Fitting a nanobody to an RNA 2',3'-cyclic phosphodiesterase

An arginine-rich surface poses a double problem for a binder. Each arginine ends in a positive charge that needs water or a polar partner, yet it also offers a long stem and a flat face for packing. The site considered here, on the RNA 2',3'-cyclic phosphodiesterase from Bacillaceae, mixed several arginines with aromatic side chains and a glutamate. All structures and outcomes below were computed, and remain plausible predictions untested by experiment.

Target sequence: MAMHYFLALSLPNQIKKILNEWKQQQQLSFQSWVHWEDYHITLAFLGSAPPSSLHTIQQELEKAVYKWKPFSLQLQGLRTFGTSERPRVLWVDVKHSKELFTLQREVHTICEEAGVSLETRPYRPHITVARRWKGQGQLYDLQANEIEELYTASFSAEQLVLFETHPTETPKYKENFKISLHSHSS

Starting nanobody sequence: DVQLVESGGGLVQPGGSLRLSCAASGFTDSLDVMGWFRQAPGKEREFIGAIDVRRGKPWYAYSEKGRFTISRDNSKNTLYLQMNSLRPEDTAVYYCAATEDPLVPVGEMDYWGQGTLVTVSS

Modelled complex:
């Protein structure tokens, strides 16, 4: 299996535990559920980028990080993609953040300049929690499966991580490198 | 459901060119991404590239180095793979794949064709 990589914001353990507690109460028939240690917000999928490109990306991210500050994100409830008969992805939305879109754009530019051809679909920040509905009918009334924290929990985005994907392991994602966003006093 | 049928495979000499086609049928209006994969004998299936169906913009695995071009004819729901400067190591079964899901990572497609064989040999 070719090793796949992606850049993401890691989530604080408090957020991962909120999502895991919610997940433990669900009886929804999805084919796969994301392990709580694997929850993240993706910035860029790099696929099987070679070590030289990953090294260049790390160097450029380390240079750029001094321009970035931690910023707040707030969860905005459950969403799905796919039809109501066959939801493909169950995910938690985040409130729009100018800082997140700016970071993603800058990360995207760094990756492309390092020679990695990135996905062209519009960026849609999210936290995937499950994939591929297997239930016998439609998924009714998604709001009945929510807890208040899925709309109210806030956190500081402070760490950018390059993850390796290990599809046969649980948790599936292993940290290759991590870069901390810094608070700056000026 | 979506059905994908590849065509255009065959025997070609090193240095030659070949264009593969993938016809999509069924409930195709909600497709978000279509892509190409290949599997050489004794190797794992590898990603070649994909196209954003709505915007028509392709992207490629790093390893492709510009020899392959992905395009799509929206009016015919047909995905193409133009392969140039073919080498013996390009010998593989080539698969078309698609997904309806804008959040599915590259490599986790919902629908797959049965594949078309490309052999690059003198």
């Amino acid at each position: 299996m070719a090793m796949h990589y992606f850049l993401a914001l890691s989530l604080p353990n408090q957020i991962k535990k909120i999502l895991n507690e919610w997940k433990q109460q669900q009886q929804l028939s999805f084919q796969s559920w994301v392990h709580w240690e694997d929850y993240h917000i993706t910035l860029a999928f790099l696929g099987s980028a070679p070590p030289s490109s990953l090294h260049t990306i790390q160097q450029e991210l380390e240079k750029a990080v001094y321009k970035w500050k931690p910023f707040s994100l707030q969860l905005q409830g459950l969403r799905t993609f796919g039809t109501s008969e066959r939801p493909r992805v169950l995910w938690v939305d985040v409130k729009h953040s100018k800082e997140l879109f700016t970071l993603q754009r800058e990360v995207h530019t760094i990756c492309e300049e390092a020679g990695v051809s990135l996905e062209t679909r519009p960026y849609r920040p999210h936290i995937t929690v499950a994939r591929r509905w297997k239930g016998q009918g439609q998924l009714y009334d998604l709001q009945a499966n929510e807890i208040e924290e899925l709309y109210t929990a806030s956190f500081s985005a402070e760490q950018l991580v390059l993850f390796e994907t290990h599809p046969t392991e649980t948790p599936k994602y292993k940290e290759n490198f991590k870069i901390s966003l810094h608070s700056h006093s000026s | 459901d979506v059905q994908l049928v590849e065509s255009g495979g065959g025997l070609v000499q090193p240095g030659g060119s070949l264009r593969l086609s993938c016809a999509a049928s069924g409930f195709t209006d909600s497709l978000d991404v279509m892509g190409w994969f290949r599997q050489a004998p004794g190797k794992e299936r590898e990603f070649i590239g994909a196209i954003d169906v709505r915007r028509g913009k392709p992207w490629y695995a790093y390893s492709e180095k510009g020899r392959f071009t992905i395009s799509r004819d929206n009016s015919k729901n047909t995905l193409y793979l133009q392969m140039n400067s073919l080498r013996p190591e390009d010998t593989a079964v080539y698969y078309c794949a698609a997904t309806e899901d804008p959040l599915v990572p590259v490599g986790e497609m919902d629908y797959w064709g049965q594949g078309t064989l490309v052999t690059v040999s003198s």

Residues are numbered sequentially along each chain, without an antibody numbering scheme. At the start, the binder's CDR1 met target Arg121, and its CDR2 lay along the target loop from Leu118 to Pro122. CDR3 packed against target Phe45, Phe81 and Trp91 and formed salt bridges with target Arg88, Arg131 and Arg132. Each mutant was made from, and compared with, the best design so far, called the working design.

Variant R55Y/L103F was predicted to behave as a poorer binder. Binder Arg55 had rested on target Pro122, and binder Leu103 among target Phe81, Trp91 and His126. A rigid phenyl ring may have fitted that aromatic cluster less well than leucine, but the mutant could not be placed reliably, and either substitution could have been responsible.

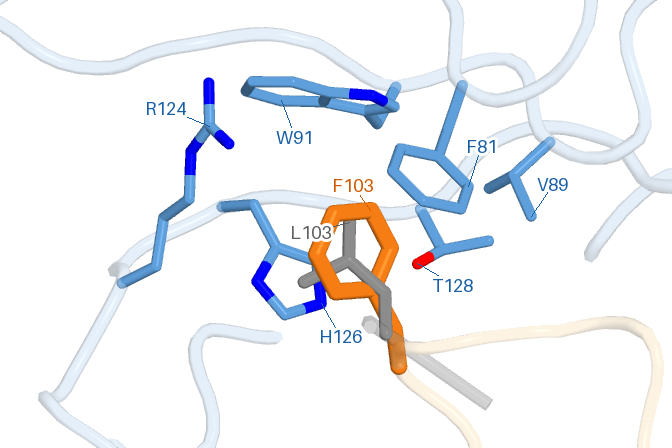
L103F beside target Phe81, Trp91 and His126, with the old side chain in gray, the new one in orange and target residues in blue. These views use one predicted model apiece and draw its polar contacts as dashes; some don't hold up in repeat predictions, and the text doesn't count them.

The model suggested that V33L with E100D left affinity far higher than before. In CDR1, Leu33 lay against target Arg121 as valine had, perhaps covering it better with its longer reach. In CDR3, the shorter Asp100 gave up the glutamate's salt bridge to target Arg88 and only grazed that residue and Phe81. Elsewhere, binder Trp59 gained packing with target Ser117, and binder Val106 with target Phe45. Better packing may have outweighed the lost bridge, and both substitutions entered the working design.

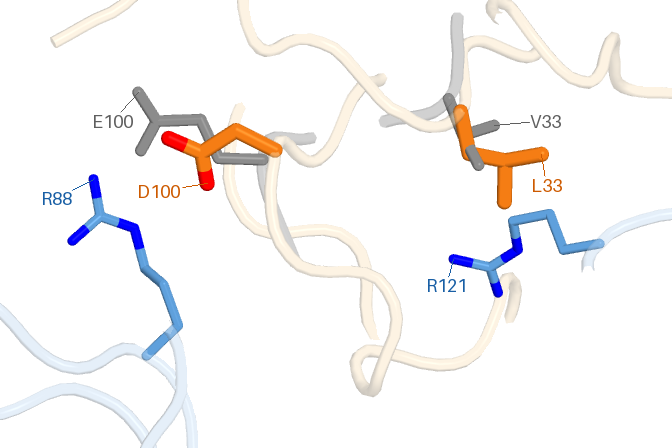
E100D and V33L with target Arg88 and Arg121.

With L33R and D101G introduced, predicted affinity fell sharply. Binder Arg33 formed a salt bridge with target Glu119, but brought a positive charge close to target Arg121, where leucine had packed. Binder Asp101 had leaned on target Phe81 and Arg88, whereas glycine scarcely reached Arg88. Repulsion and a looser CDR3 probably cost more than was gained, even with a new bridge from binder Asp52 to target Arg121.

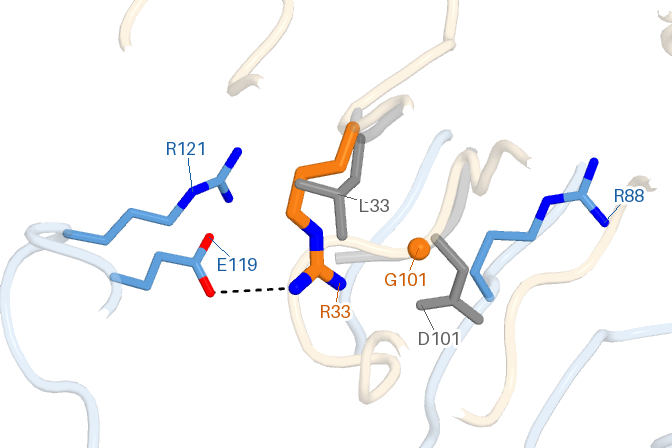
D101G and L33R with target Arg88, Glu119 and Arg121, the old binder laid onto the new pose.

For L33F with Y111W, the prediction was that binding went far down. Binder Leu33 had covered target Arg121, while Tyr111 in CDR3 had packed against target Arg88 and hydrogen-bonded to it. Both replacements added bulk, and tryptophan removed the hydroxyl, but no dependable structure emerged to show which change mattered.

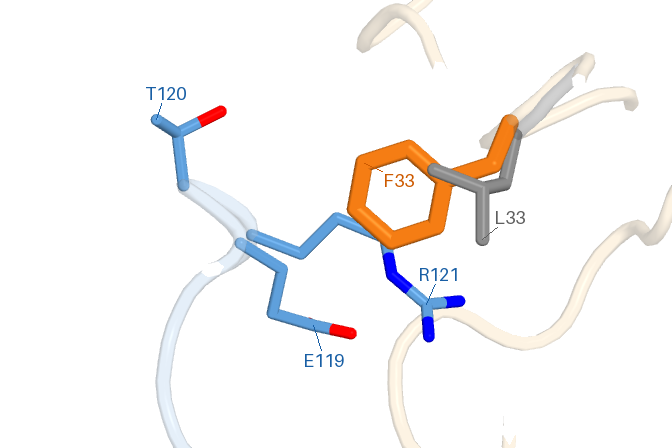
L33F near target Glu119, Thr120 and Arg121, the variant laid onto the earlier design's pose.

The D52H/W59K variant was expected to bind far less tightly than the working design. In CDR2, Asp52 had hydrogen-bonded to target Thr120 and touched Arg121, and Trp59 had spread across target Ser117, Leu118 and Glu119. The mutant's placement was uncertain. Losing a broad ring and becoming more positive beside a basic loop were both plausible penalties.

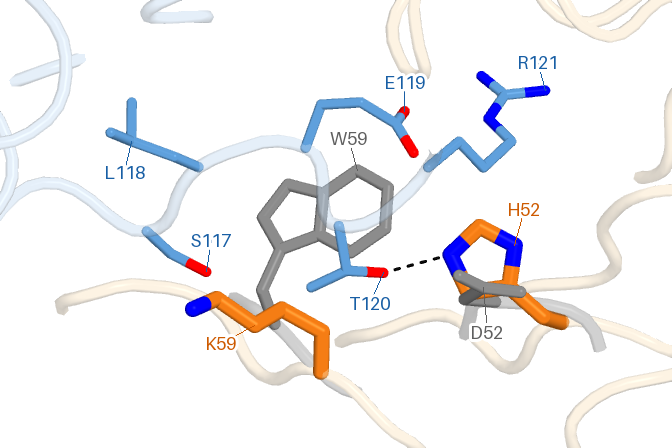
W59K and D52H along target Ser117 to Arg121.

Variant L33D/Y111F behaved in the model as a severely compromised binder. It put a short carboxylate where binder Leu33 had met target Arg121, and removed the hydroxyl of binder Tyr111, a hydrogen-bond partner of target Arg88. No trustworthy complex was obtained, so the cause stayed unresolved, although an added negative charge did not suffice to rescue this pair.

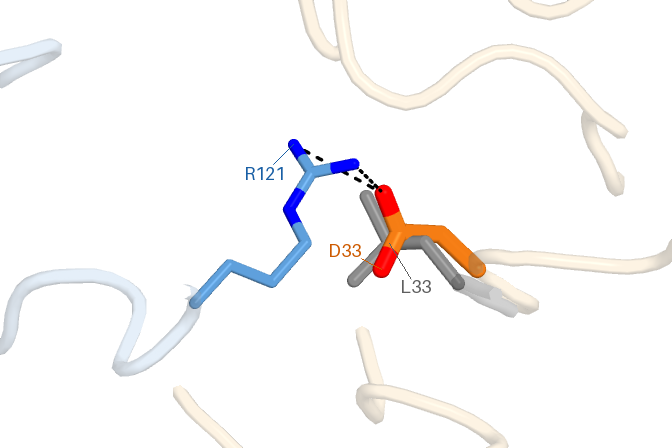
L33D beside target Arg121.

The model indicated that E108D with M109L raised affinity. Binder Glu108 had lain against target Arg131 while pairing with target Lys172; the shorter Asp108 formed its salt bridge with Arg131 itself. Neither methionine nor leucine at binder position 109 held a steady target contact, so any contribution there was presumably indirect. Binder Lys57 also gained a backbone hydrogen bond to target Thr120. Both substitutions were carried forward.

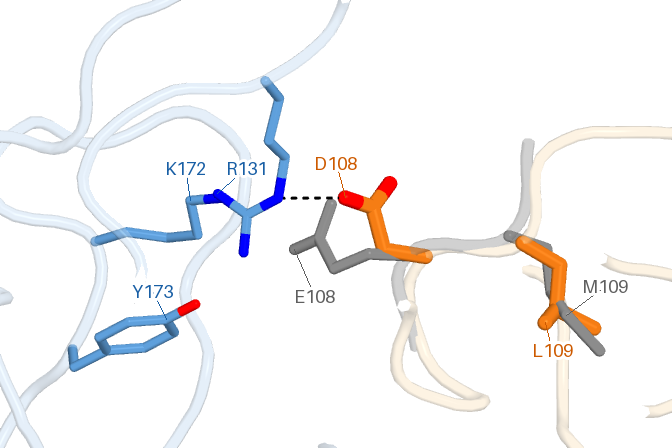
E108D and M109L with target Arg131, Lys172 and Tyr173.

With D32E and L103G introduced, computed affinity fell. Binder Asp32 had formed a salt bridge with target Arg121, which the longer glutamate hardly touched despite having the same charge. Glycine removed the packing of binder Leu103 against target Trp91, Arg124 and His126. The whole nanobody shifted, suggesting that one or both of the original residues had helped to hold it in register.

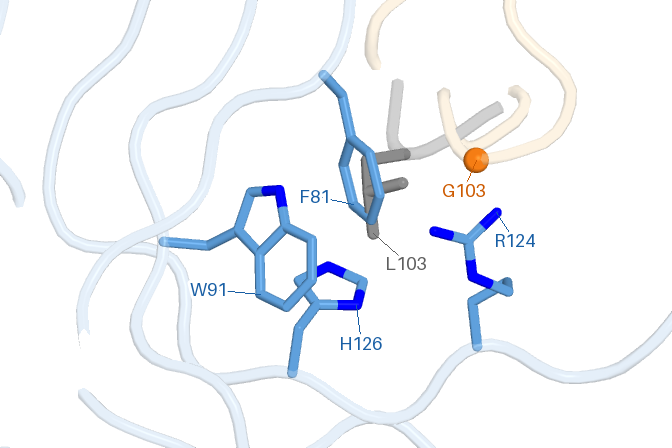
L103G with target Phe81, Trp91, Arg124 and His126.

The call for D100W with V104Q was a steep drop in predicted binding. In the working design, binder Asp100 now bridged to target Arg88, while binder Val104 packed against that arginine and made a backbone hydrogen bond to target Arg121. The mutant had no well-defined placement. Trading an acid for a bulky ring and a compact hydrocarbon for an amide may have spoiled the fit around Arg88.

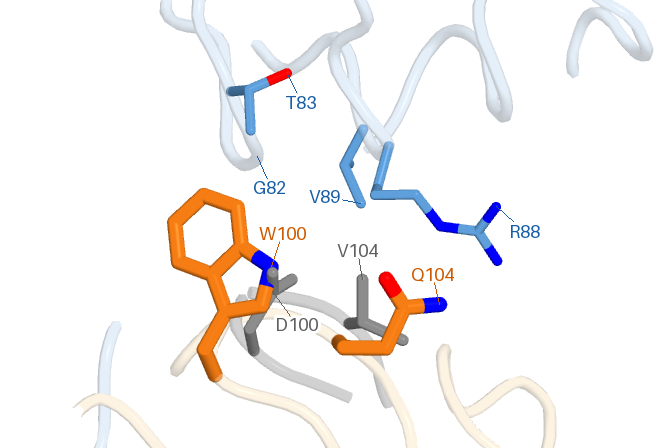
V104Q and D100W with target Gly82, Thr83, Arg88 and Val89.

The complex with the D52M/D108W variant was predicted to hold together far less tightly. Binder Asp52 had sat against target Thr120 and Arg121, and binder Asp108 had paired with target Arg131. Two small acids beside arginines thus became large neutral groups. Lost attraction or crowding could account for the result, but the modelled arrangement was too uncertain to tell.

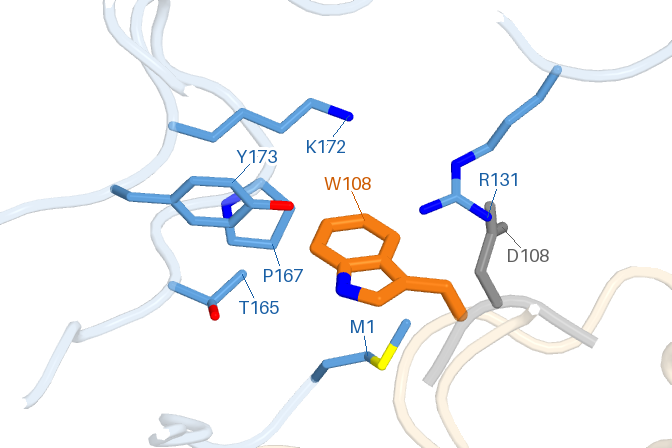
D108W near target Arg131, Lys172 and Tyr173.

Variant S30Q/D52S behaved as a weaker binder in the calculation. Position 30 in CDR1 made no lasting target contact before or after. Binder Ser52 only brushed target Thr120 and Arg121, where aspartate had packed. This made D52S the likelier cause, without isolating it, and suggested that small size alone was not enough there.

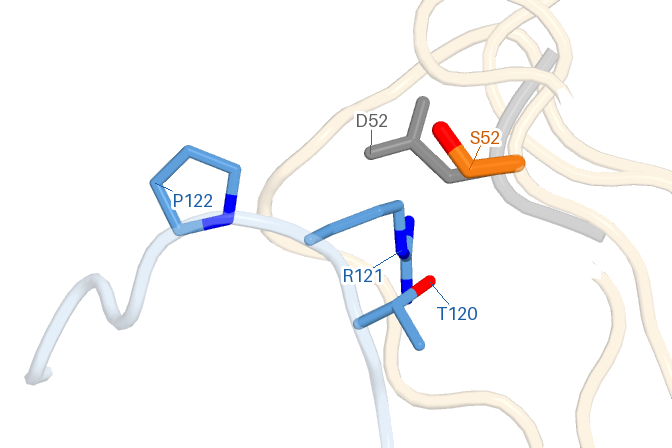
D52S with target Thr120, Arg121 and Pro122.

The model suggested that P102V with V106I left affinity far lower. Binder Pro102 had fitted against target Phe81 and Arg124, and binder Val106 against target Phe45. Both replacements lost those partners and merely skimmed the target loop around Arg121, while binder Leu103 lost target His126. Because proline restricts the backbone, a change in the shape of CDR3 may explain such a large effect from modest substitutions.

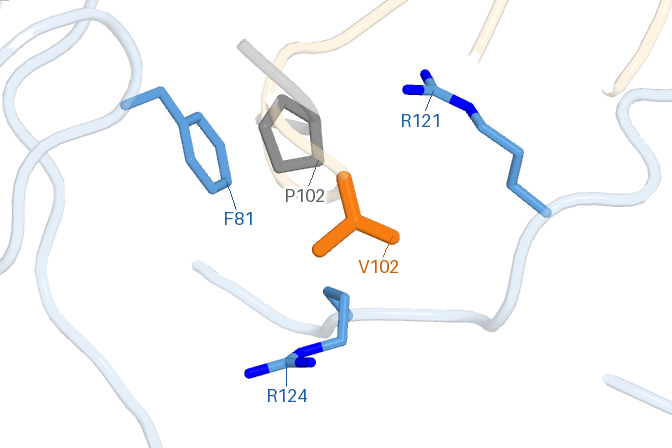
P102V with target Phe81, Arg121 and Arg124.

With D100F and D108W introduced, expected affinity dropped steeply. The binder lost the salt bridges from Asp100 to target Arg88 and from Asp108 to target Arg131. Its new Phe100 made only glancing contact with Arg88, although Trp108 found packing against target Phe45 and Tyr173. The added aromatic contact apparently could not repay the loss of the charge pairs.

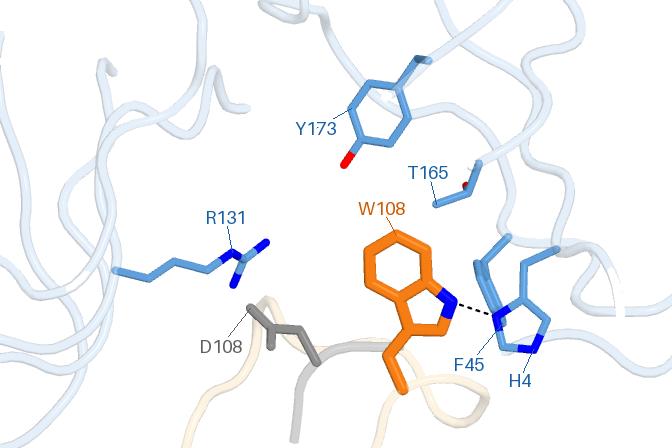
D108W with target Phe45, Arg131 and Tyr173.

For L33E with P102D, predicted binding was far down. Binder Glu33 kept leucine's packing on target Arg121 and added a salt bridge, but lay close to the like charge of target Glu119. Binder Asp102 lost proline's contacts with target Phe81 and Arg124. Together with the earlier arginine variant, this suggested that either charge at binder position 33 met a repelling neighbour, though each had come with a second substitution.

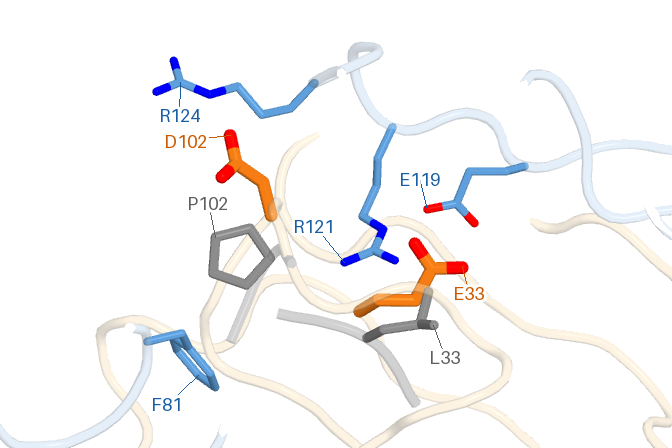
L33E and P102D with target Phe81, Glu119, Arg121 and Arg124.

The W59E/D101Y variant was computed to bind far less tightly than the working design. Binder Trp59 had covered target Ser117 through Thr120, and binder Asp101 had nestled against target Phe81 and Arg88. No reliable complex was available to inspect. Glutamate, like lysine before it, probably could not replace the broad indole surface, and tyrosine may have crowded CDR3.

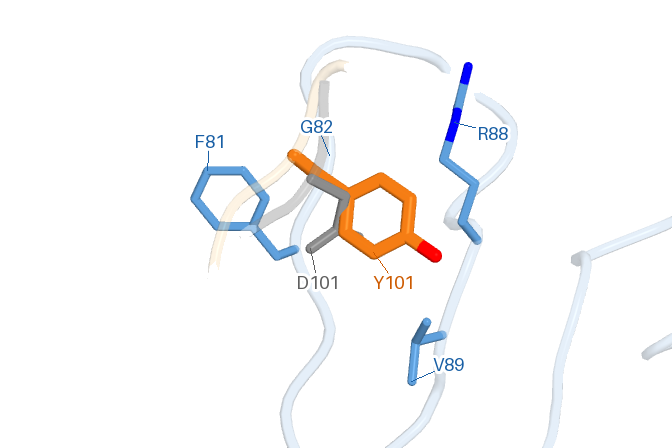
D101Y near target Phe81, Arg88 and Val89, the variant laid onto the earlier design's pose.

Variant G107Y/Y111W was predicted to behave as an improved binder. Binder Gly107 had hardly reached target Phe45, whereas tyrosine packed against it, and binder Pro105 gained contact with target Arg131. Binder Trp111 lost tyrosine's hydrogen bond to target Arg88, so the new aromatic contact at position 107 seemed the likelier source of the gain. Tolerance of Y111W here also pointed to L33F as the liability in their earlier pairing, although the background differed. G107Y and Y111W both joined the working design.

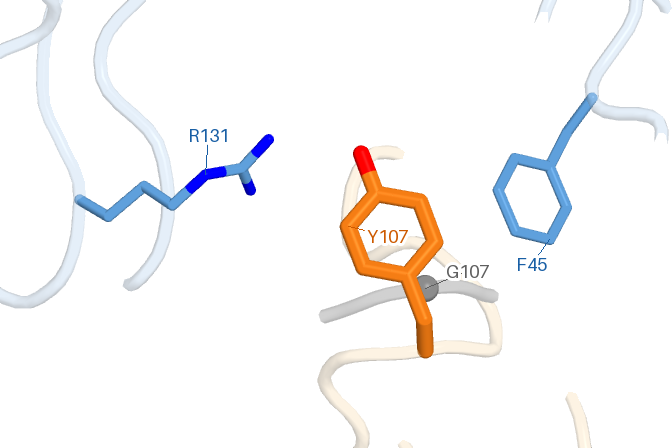
G107Y with target Phe45 and Arg131.

With D32S and D101T introduced, modelled affinity fell a long way. Binder Ser32 could not keep the aspartate's salt bridge to target Arg121. Binder Thr101 retained contact with target Phe81 and added Arg88, but neighbouring Asp100 lost its bridge to that arginine. Packing gained elsewhere seemingly did not compensate for the missing charge pairs.

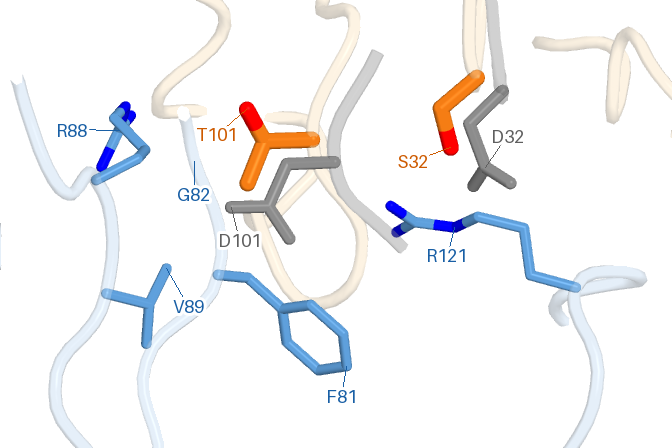
D101T and D32S with target Phe81, Arg88 and Arg121.

The best design overall carried V33L, E100D, G107Y, E108D, M109L and Y111W, and was predicted to bind far better than the starting nanobody. Its interface was modelled with confidence, with binder Asp108 now paired with target Arg132.

Final nanobody sequence: DVQLVESGGGLVQPGGSLRLSCAASGFTDSLDLMGWFRQAPGKEREFIGAIDVRRGKPWYAYSEKGRFTISRDNSKNTLYLQMNSLRPEDTAVYYCAATDDPLVPVYDLDWWGQGTLVTVSS

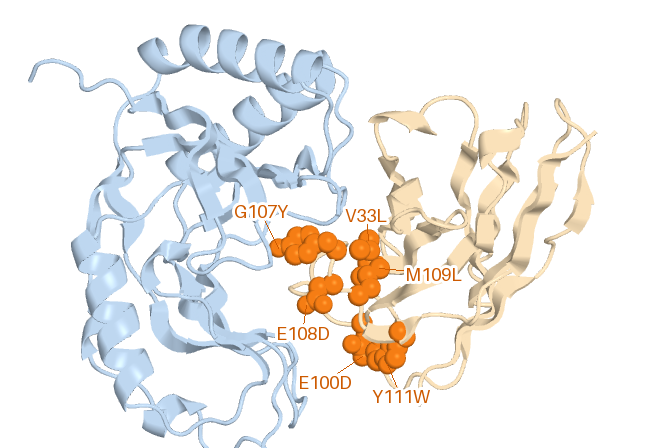
The whole final complex, with the target in pale blue, the binder in pale orange and side chains that differ from the start as orange spheres.

Taken together, the predictions favored a binder that met this target's arginines with short acids. Binder Asp32 and Asp52 lay at target Arg121, while binder Asp100, Asp108 and Asp110 engaged target Arg88 and Arg132. Among these charges, the predictions favored closely fitted packing: binder Leu33 on target Arg121, the broad ring of Trp59 along target Ser117 to Thr120, Asp101 and Pro102 at target Phe81, Leu103 against target Trp91 and His126, and Val106 with an aromatic residue at 107 on target Phe45.

The predictions disfavored replacing the interface acids with neutral residues, placing a charge or a large ring at binder position 33, and giving up the packing of binder Trp59, Pro102 or Leu103. Since substitutions came in pairs, each single-position preference remained an inference. The broad pattern was to keep acids beside the arginines and add bulk where an existing contact was left incomplete.